Researcher: The target is an AraC family transcriptional regulator from an unclassified Paenibacillus, possibly just one domain of it.

Target sequence: MDQQNDGDQASQPHLDESRQLRHAEKMMHWIEEHYTDEIKLNHMADDIHLSKSYASRIFQQETGSSITDYVTARRLKQAYFCAGNDNSVR

Starting binder: PSPEARLRRRARRIWRRLRRRLEEEFGPELVALQAPRVLEATKEIAERLKEELARTGSEEEADRAARELAEKHFEEIRREIEEFVRRARQ

Co-folded model of the target and the binder:
């Protein structure tokens, strides 16, 4: 019953601080490459070899924002650039 | 917890207060746009805490230096969000 799967790095307490940071960075890079598509948390987690629950928790811990908020923000930034037509400057 | 873990946790705590101020001003989605900058700033603040504690032996001096660095990053991030909002209004 105590099957702890170590393939996702969730069980490494002394290295967790550095690995958690690197995992958050991997998630941000993944989102940068995929935010225009429909993002599913389990697809991201699978691609970077993390469990879904760990990815969600670590992203918020390290960045202060949820994955959902970050994806939305990145899409909004792109939408403003794709609108493309800035005819006035303040 | 390891000394490194404590320093990173403290750096994240310093950022939480400043991030809350940003969210009150701009809302959580605009602040989430800056998640990569927050992650990098947290790394720098944790390093500053470590460096100053090693140099001075004083947690008070290390905290002061870390908060000064955090305020600098906060102003840079706020300025970038303001610029994004200004462009989006046009």
């Amino acid at each position: 019953m105590d099957q702890q799967n170590d393939g996702d790095q969730a069980s490494q307490p002394h290295l967790d601080e550095s690995r958690q940071l690197r995992h958050a960075e991997k998630m941000m890079h993944w989102i940068e490459e995929h935010y225009t598509d429909e993002i599913k948390l389990n697809h991201m987690a699978d691609d970077i070899h993390l469990s879904k629950s760990y990815a969600s928790r670590i992203f918020q811990q390290e960045t202060g924002s949820s994955i959902t908020d970050y994806v939305t923000a990145r899409r909004l930034k792109q939408a403003y650039f794709c609108a493309g037509n800035d005819n006035s400057v303040r | 917890p390891s000394p490194e873990a404590r320093l990173r946790r403290r750096a994240r705590r310093i950022w939480r207060r400043l991030r809350r101020r940003l969210e009150e001003e701009f809302g959580p989605e605009l602040v989430a746009l800056q998640a990569p900058r927050v992650l990098e700033a947290t790394k720098e603040i944790a390093e500053r805490l470590k460096e100053e504690l090693a140099r001075t032996g004083s947690e008070e001096e290390a905290d002061r230096a870390a908060r000064e660095l955090a305020e600098k990053h906060f102003e840079e991030i706020r300025r970038e969000i303001e610029e994004f909002v200004r462009r989006a209004r046009q």

Modeller: All structures and effects described here come from comparing computed predictions, and none is measured.

Researcher: Is the binder substitution L33->Y deleterious to binding of the target?

Modeller: Yes, it is predicted to be deleterious. Leucine 33, in the binder's second helix, rests against target A73 and K77. Tyrosine keeps touching K77 and adds a hydrogen bond to it, but loses A73. The large ring may fit poorly here, and the new bond does not appear to compensate.

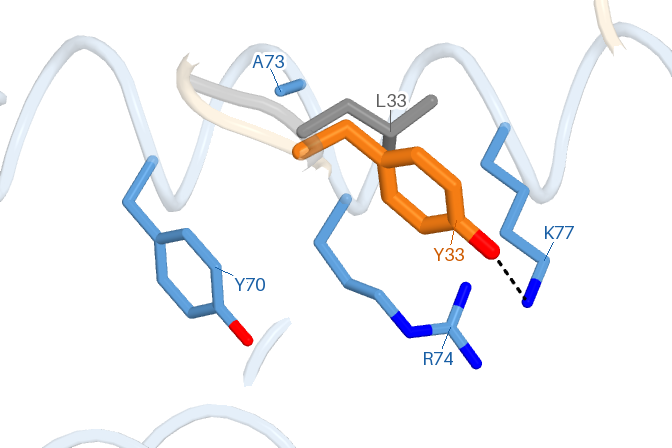
Binder L33->Y beside target Y70, A73, R74 and K77, with the old side chain gray, the new one orange and target residues blue. The close-ups each come from a single predicted structure, whose polar contacts are dashed; only those that persist from model to model count as bonds in the text.

Researcher: If we make R86->K, do we lose affinity?

Modeller: No, predicted affinity is about the same. This position in the binder's third helix has no consistent target contact with either side chain, and the positive charge is conserved.

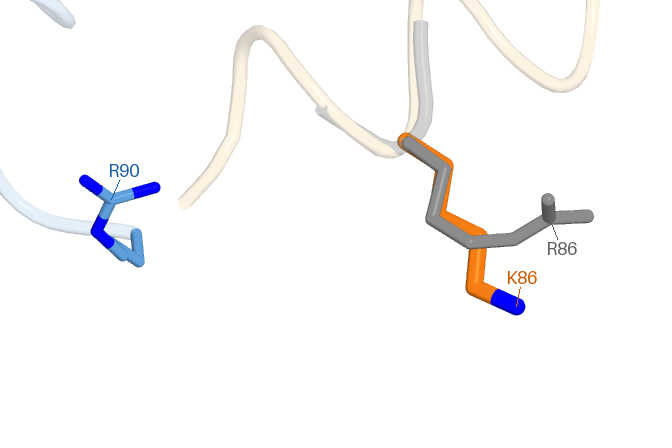
Binder R86->K, shown with target R90.

Researcher: Is the effect of E29->L on affinity positive, negative, or null?

Modeller: Positive, by the prediction. In the binder's second helix, E29 touches target T72 but holds its negative charge near target D69. Leucine lies against D69, T72, A73 and L76 along that target helix. The gain plausibly comes from both removing the repulsion and covering a partly nonpolar patch. This variant becomes the parent sequence.

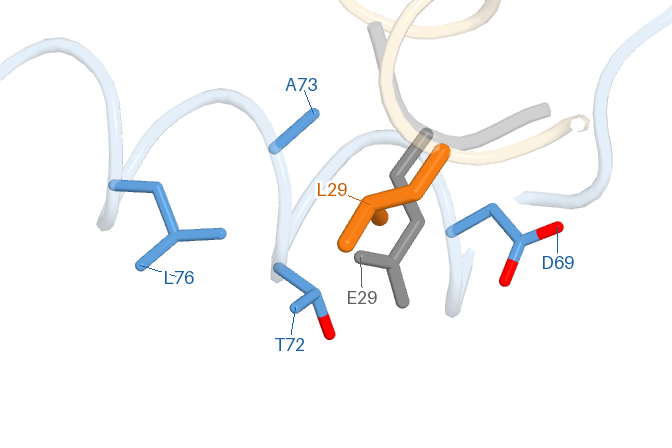
Binder E29->L with target D69, T72, A73 and L76.

Researcher: Is A32->V deleterious to binding?

Modeller: Yes, strongly so in the model. Alanine 32, one helical turn from binder L29, sits against target D69. Valine instead touches target S65, Y70 and A73. Meanwhile binder L29 loses D69 and T72, binder V38 loses target T63, and binder F84 picks up target F81. I infer that the helices approach too closely here for a larger side chain, so the binder shifts.

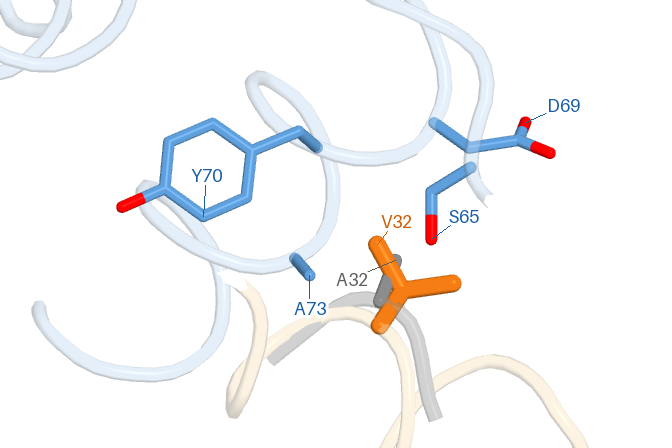
Binder A32->V with target S65, D69, Y70 and A73.

Researcher: Does R19->W cost us affinity?

Modeller: No, the model has affinity holding roughly steady. R19, in the binder's first helix, touches target G64 in a loop and hydrogen bonds to its backbone. Tryptophan retains the contact without the bond, which suggests the bond is dispensable. Elsewhere, binder R8 gains a salt bridge to target E17, while binder A35 and F84 lose target T63 and Y80, respectively.

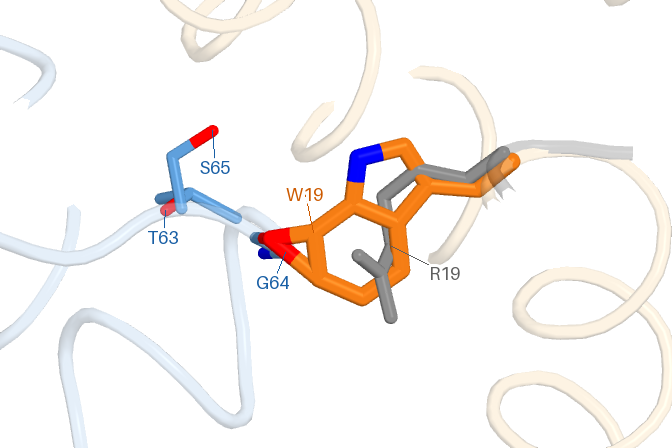
Binder R19->W with target T63, G64 and S65.

Researcher: Is the effect of A32->L positive, negative, or null?

Modeller: Negative, and by a large predicted margin. Alanine fits against target D69, but with leucine the model cannot place the binder reliably, so I can't describe new contacts. Together with the valine result, this suggests that position 32 has room for only a small side chain.

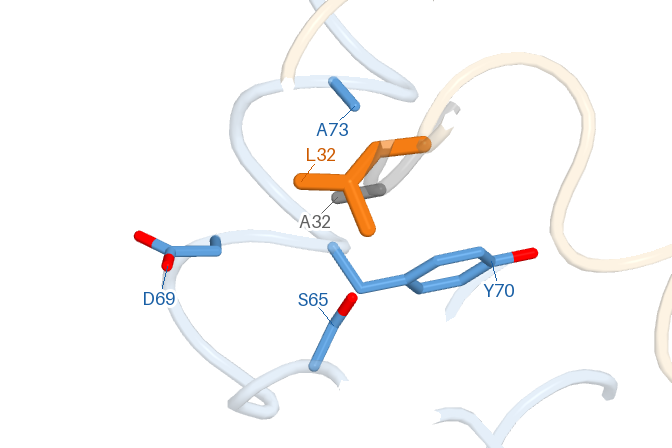
Binder A32->L with target S65, D69, Y70 and A73.

Researcher: Is L39->F deleterious to binding?

Modeller: No, it is predicted to be advantageous. From the binder's second helix, L39 reaches target L21, E25, M28 and E62. Phenylalanine keeps these and adds A24, although binder R12 loses its salt bridge to target E17. The ring probably fills the space between the two target helices more fully, meeting nonpolar side chains and the carbon stems of the glutamates. The parent sequence now carries L29 and F39.

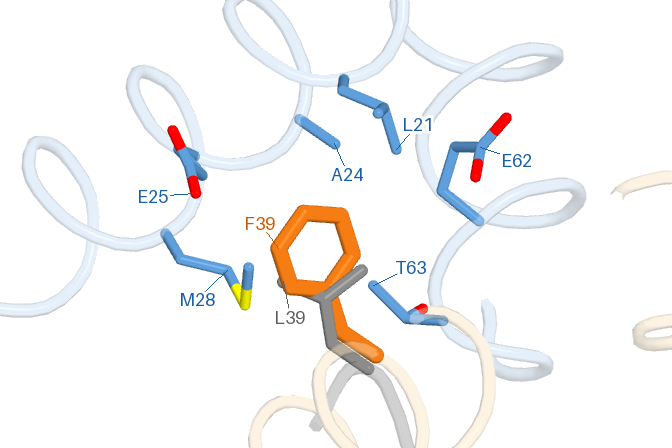
Binder L39->F with target L21, A24, E25, M28, E62 and T63.

Researcher: If we make R89->F, do we lose affinity?

Modeller: No, computed affinity is essentially kept. Near the end of the binder's third helix, neither residue settles against the target. An aromatic ring presumably needs a surface to cover before it can help.

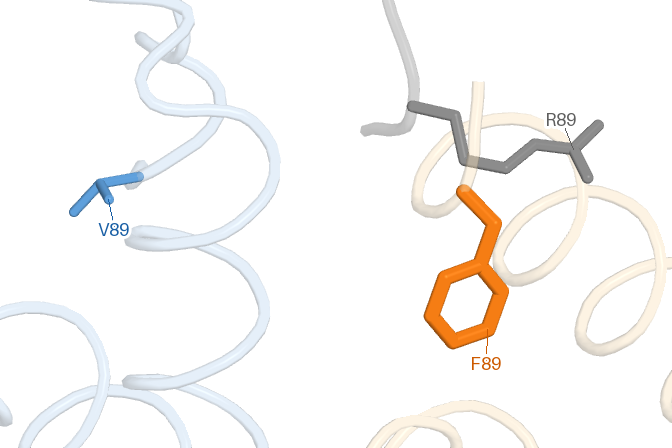
Binder R89->F, shown with target V89.

Researcher: Is the effect of R87->L positive, negative, or null?

Modeller: Effectively null in the prediction. R87, also in the binder's third helix, only grazes target F81, and leucine finds no lasting partner. The distant contact between binder A5 and target E17 also disappears, with little apparent cost.

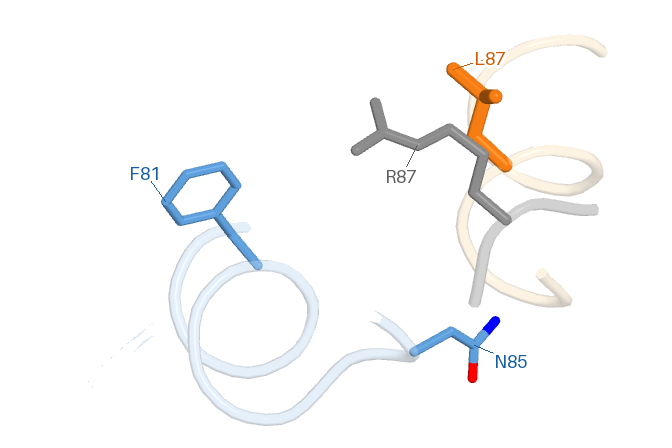
Binder R87->L with target F81 and N85.

Researcher: Is F84->N deleterious to binding?

Modeller: No, it is modelled as about neutral. F84, in the binder's third helix, leans on target K77, whereas the smaller, polar asparagine makes no sustained contact. Binder L33 gains target R74, and binder L29 loses target A73. The ring seems to contribute little, despite touching the target.

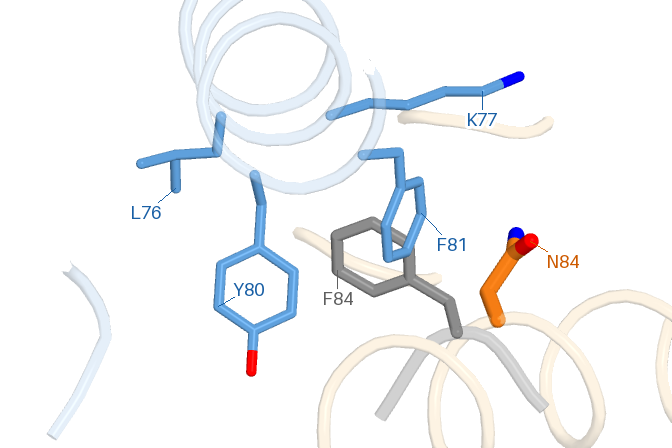
Binder F84->N with target L76, K77, Y80 and F81.

Researcher: Do we lose affinity with A88->I?

Modeller: No, it is expected to stay much the same. Both residues meet target Y80 from the binder's third helix. There seems to be room for more bulk at this edge, but isoleucine reaches no additional partner.

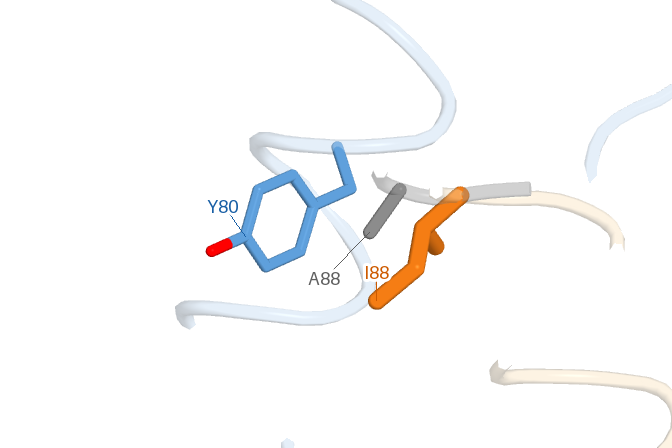
Binder A88->I with target Y80.

Researcher: Is the effect of R8->E positive, negative, or null?

Modeller: The predicted effect is negative. R8, in the binder's first helix, lies against target L21 and forms a salt bridge with target E62. Glutamate loses both and brings a negative charge near target E17. Binder A5 and R12 also lose their contacts with target E17 and Q61, respectively, while binder F39 gains target T63. Reversing the charge probably turns attraction to this acidic region into repulsion.

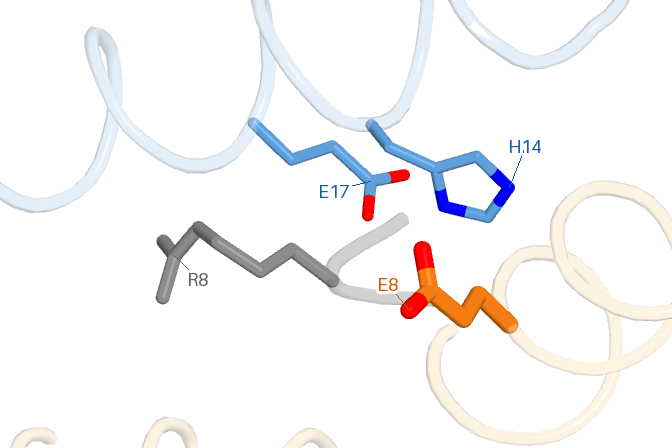
Binder R8->E with target H14 and E17, the old binder superimposed on the new pose.

Researcher: Is Q90->E deleterious to binding?

Modeller: No, the prediction is roughly neutral. The binder's last residue, just beyond its third helix, has no stable target contact as glutamine. Glutamate touches the target's own last residue, R90, and hydrogen bonds to its backbone. Chain ends are often mobile, which may be why this adds so little.

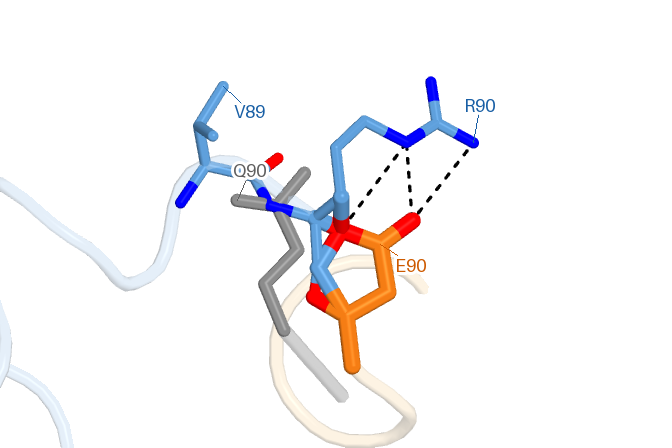
Binder Q90->E with target V89 and R90.

Researcher: If we make F39->I, do we lose affinity?

Modeller: Yes, predicted affinity falls. Isoleucine keeps target L21, M28 and E62 and adds T63, but gives up A24 and E25. Binder L29 also loses target A73. Leucine, isoleucine and phenylalanine are all hydrophobic, so the ring's advantage likely lies in its size and shape. Of these, only phenylalanine reaches A24.

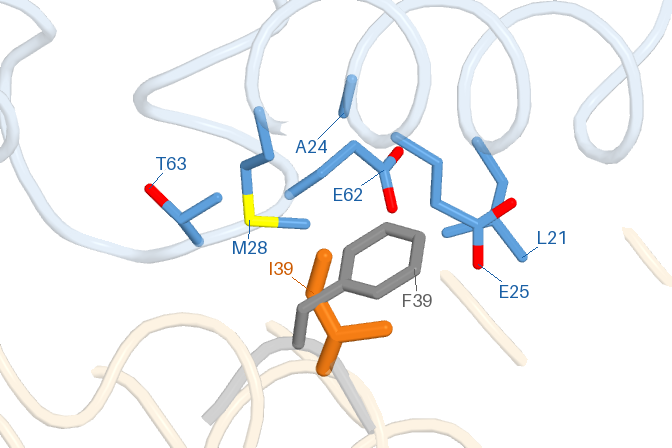
Binder F39->I with target L21, A24, E25, M28, E62 and T63.

Researcher: Is the effect of K43->I positive, negative, or null?

Modeller: Close to null, as computed. K43, a turn beyond F39 in the binder's second helix, forms a salt bridge with target E25. Isoleucine trades that for nonpolar contact with target L21. The two interactions may be of similar value, or both may be minor.

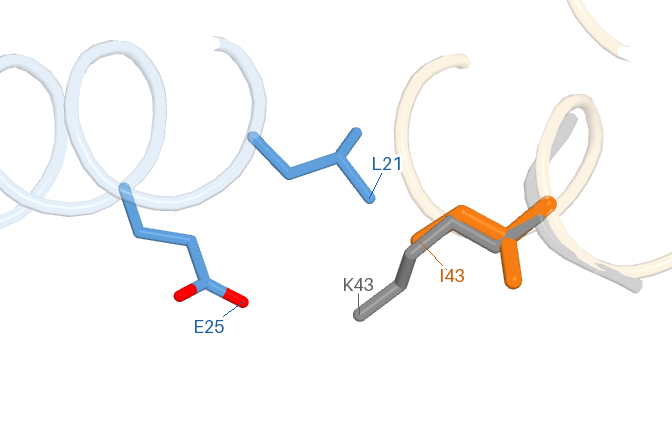
Binder K43->I with target L21 and E25.

Researcher: Is L33->N deleterious to binding?

Modeller: No, it is predicted to be about neutral. Asparagine keeps target A73 but loses K77, and binder L29 slips off A73. Position 33 therefore seems not to require a hydrophobic residue. Tyrosine's poorer result more likely reflects its bulk or its loss of A73 than its polar group.

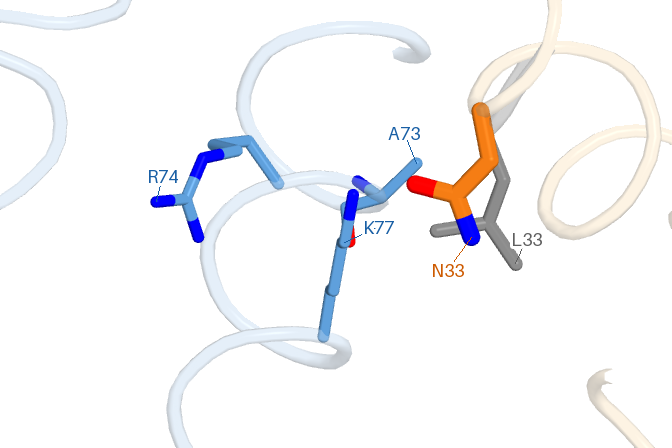
Binder L33->N with target A73, R74 and K77.

Researcher: If we make T42->I, do we lose affinity?

Modeller: No, the model predicts a gain. T42, in the binder's second helix, has no regular target contact, and isoleucine only brushes target E62. So faint a contact doesn't explain the result. Isoleucine might steady the helix or the packing near binder F39, but that is conjecture. This substitution joins the parent sequence.

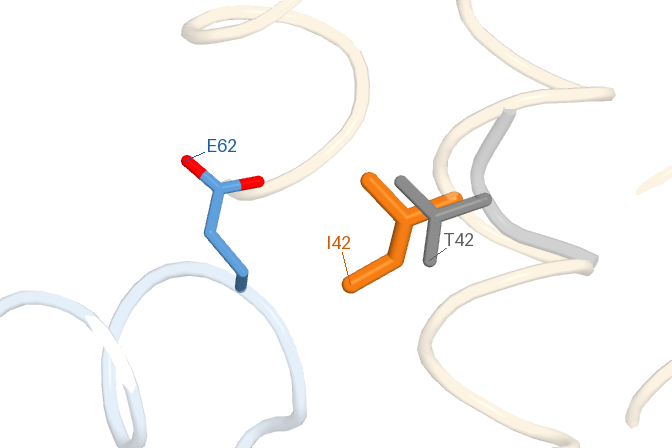
Binder T42->I with target E62.

Researcher: Which design is best overall?

Modeller: The one carrying E29->L + L39->F + T42->I. It is predicted to bind far better than the starting binder, and its interface is modelled with confidence.

Final binder: PSPEARLRRRARRIWRRLRRRLEEEFGPLLVALQAPRVFEAIKEIAERLKEELARTGSEEEADRAARELAEKHFEEIRREIEEFVRRARQ

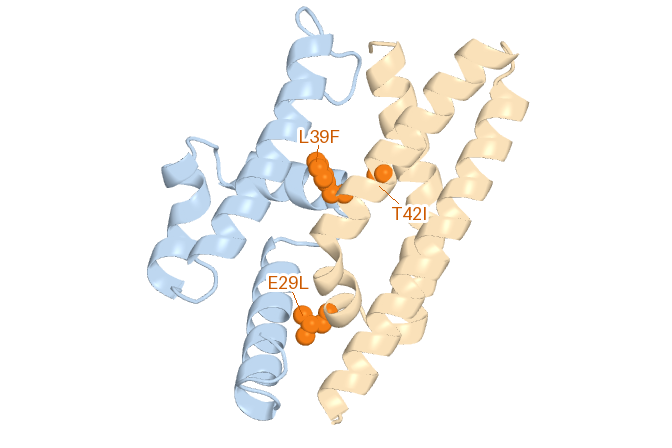
The whole final complex, with the target pale blue, the binder pale orange and the side chains at 29, 39 and 42 as orange spheres.

Researcher: What does this target want from a binder?

Modeller: The predictions favor an interface carried mainly by the binder's second helix. They prefer leucine to glutamate at 29, against target D69, T72, A73 and L76, and a small alanine at 32, beside target D69. At 39 they favor phenylalanine over leucine or isoleucine, spanning target L21, A24, E25, M28 and E62. They also prefer isoleucine at 42, for unclear reasons. Binder A35, P36 and V38 sit against the patch formed by target M28, T63 and Y70, but these variants don't test their importance.

In the binder's first helix, the predictions favor keeping arginine at 8, where it meets target E17 and L21 and pairs with E62. Binder R12 also pairs with E62, though it is untested. The substitutions tried at binder 19, 43, 84 and 86 to 90 make little predicted difference, and 33 accepts leucine or asparagine.

The models argue against acidic side chains at binder 8 and 29, which face target acids, against tyrosine at 33, and most strongly against added bulk at 32.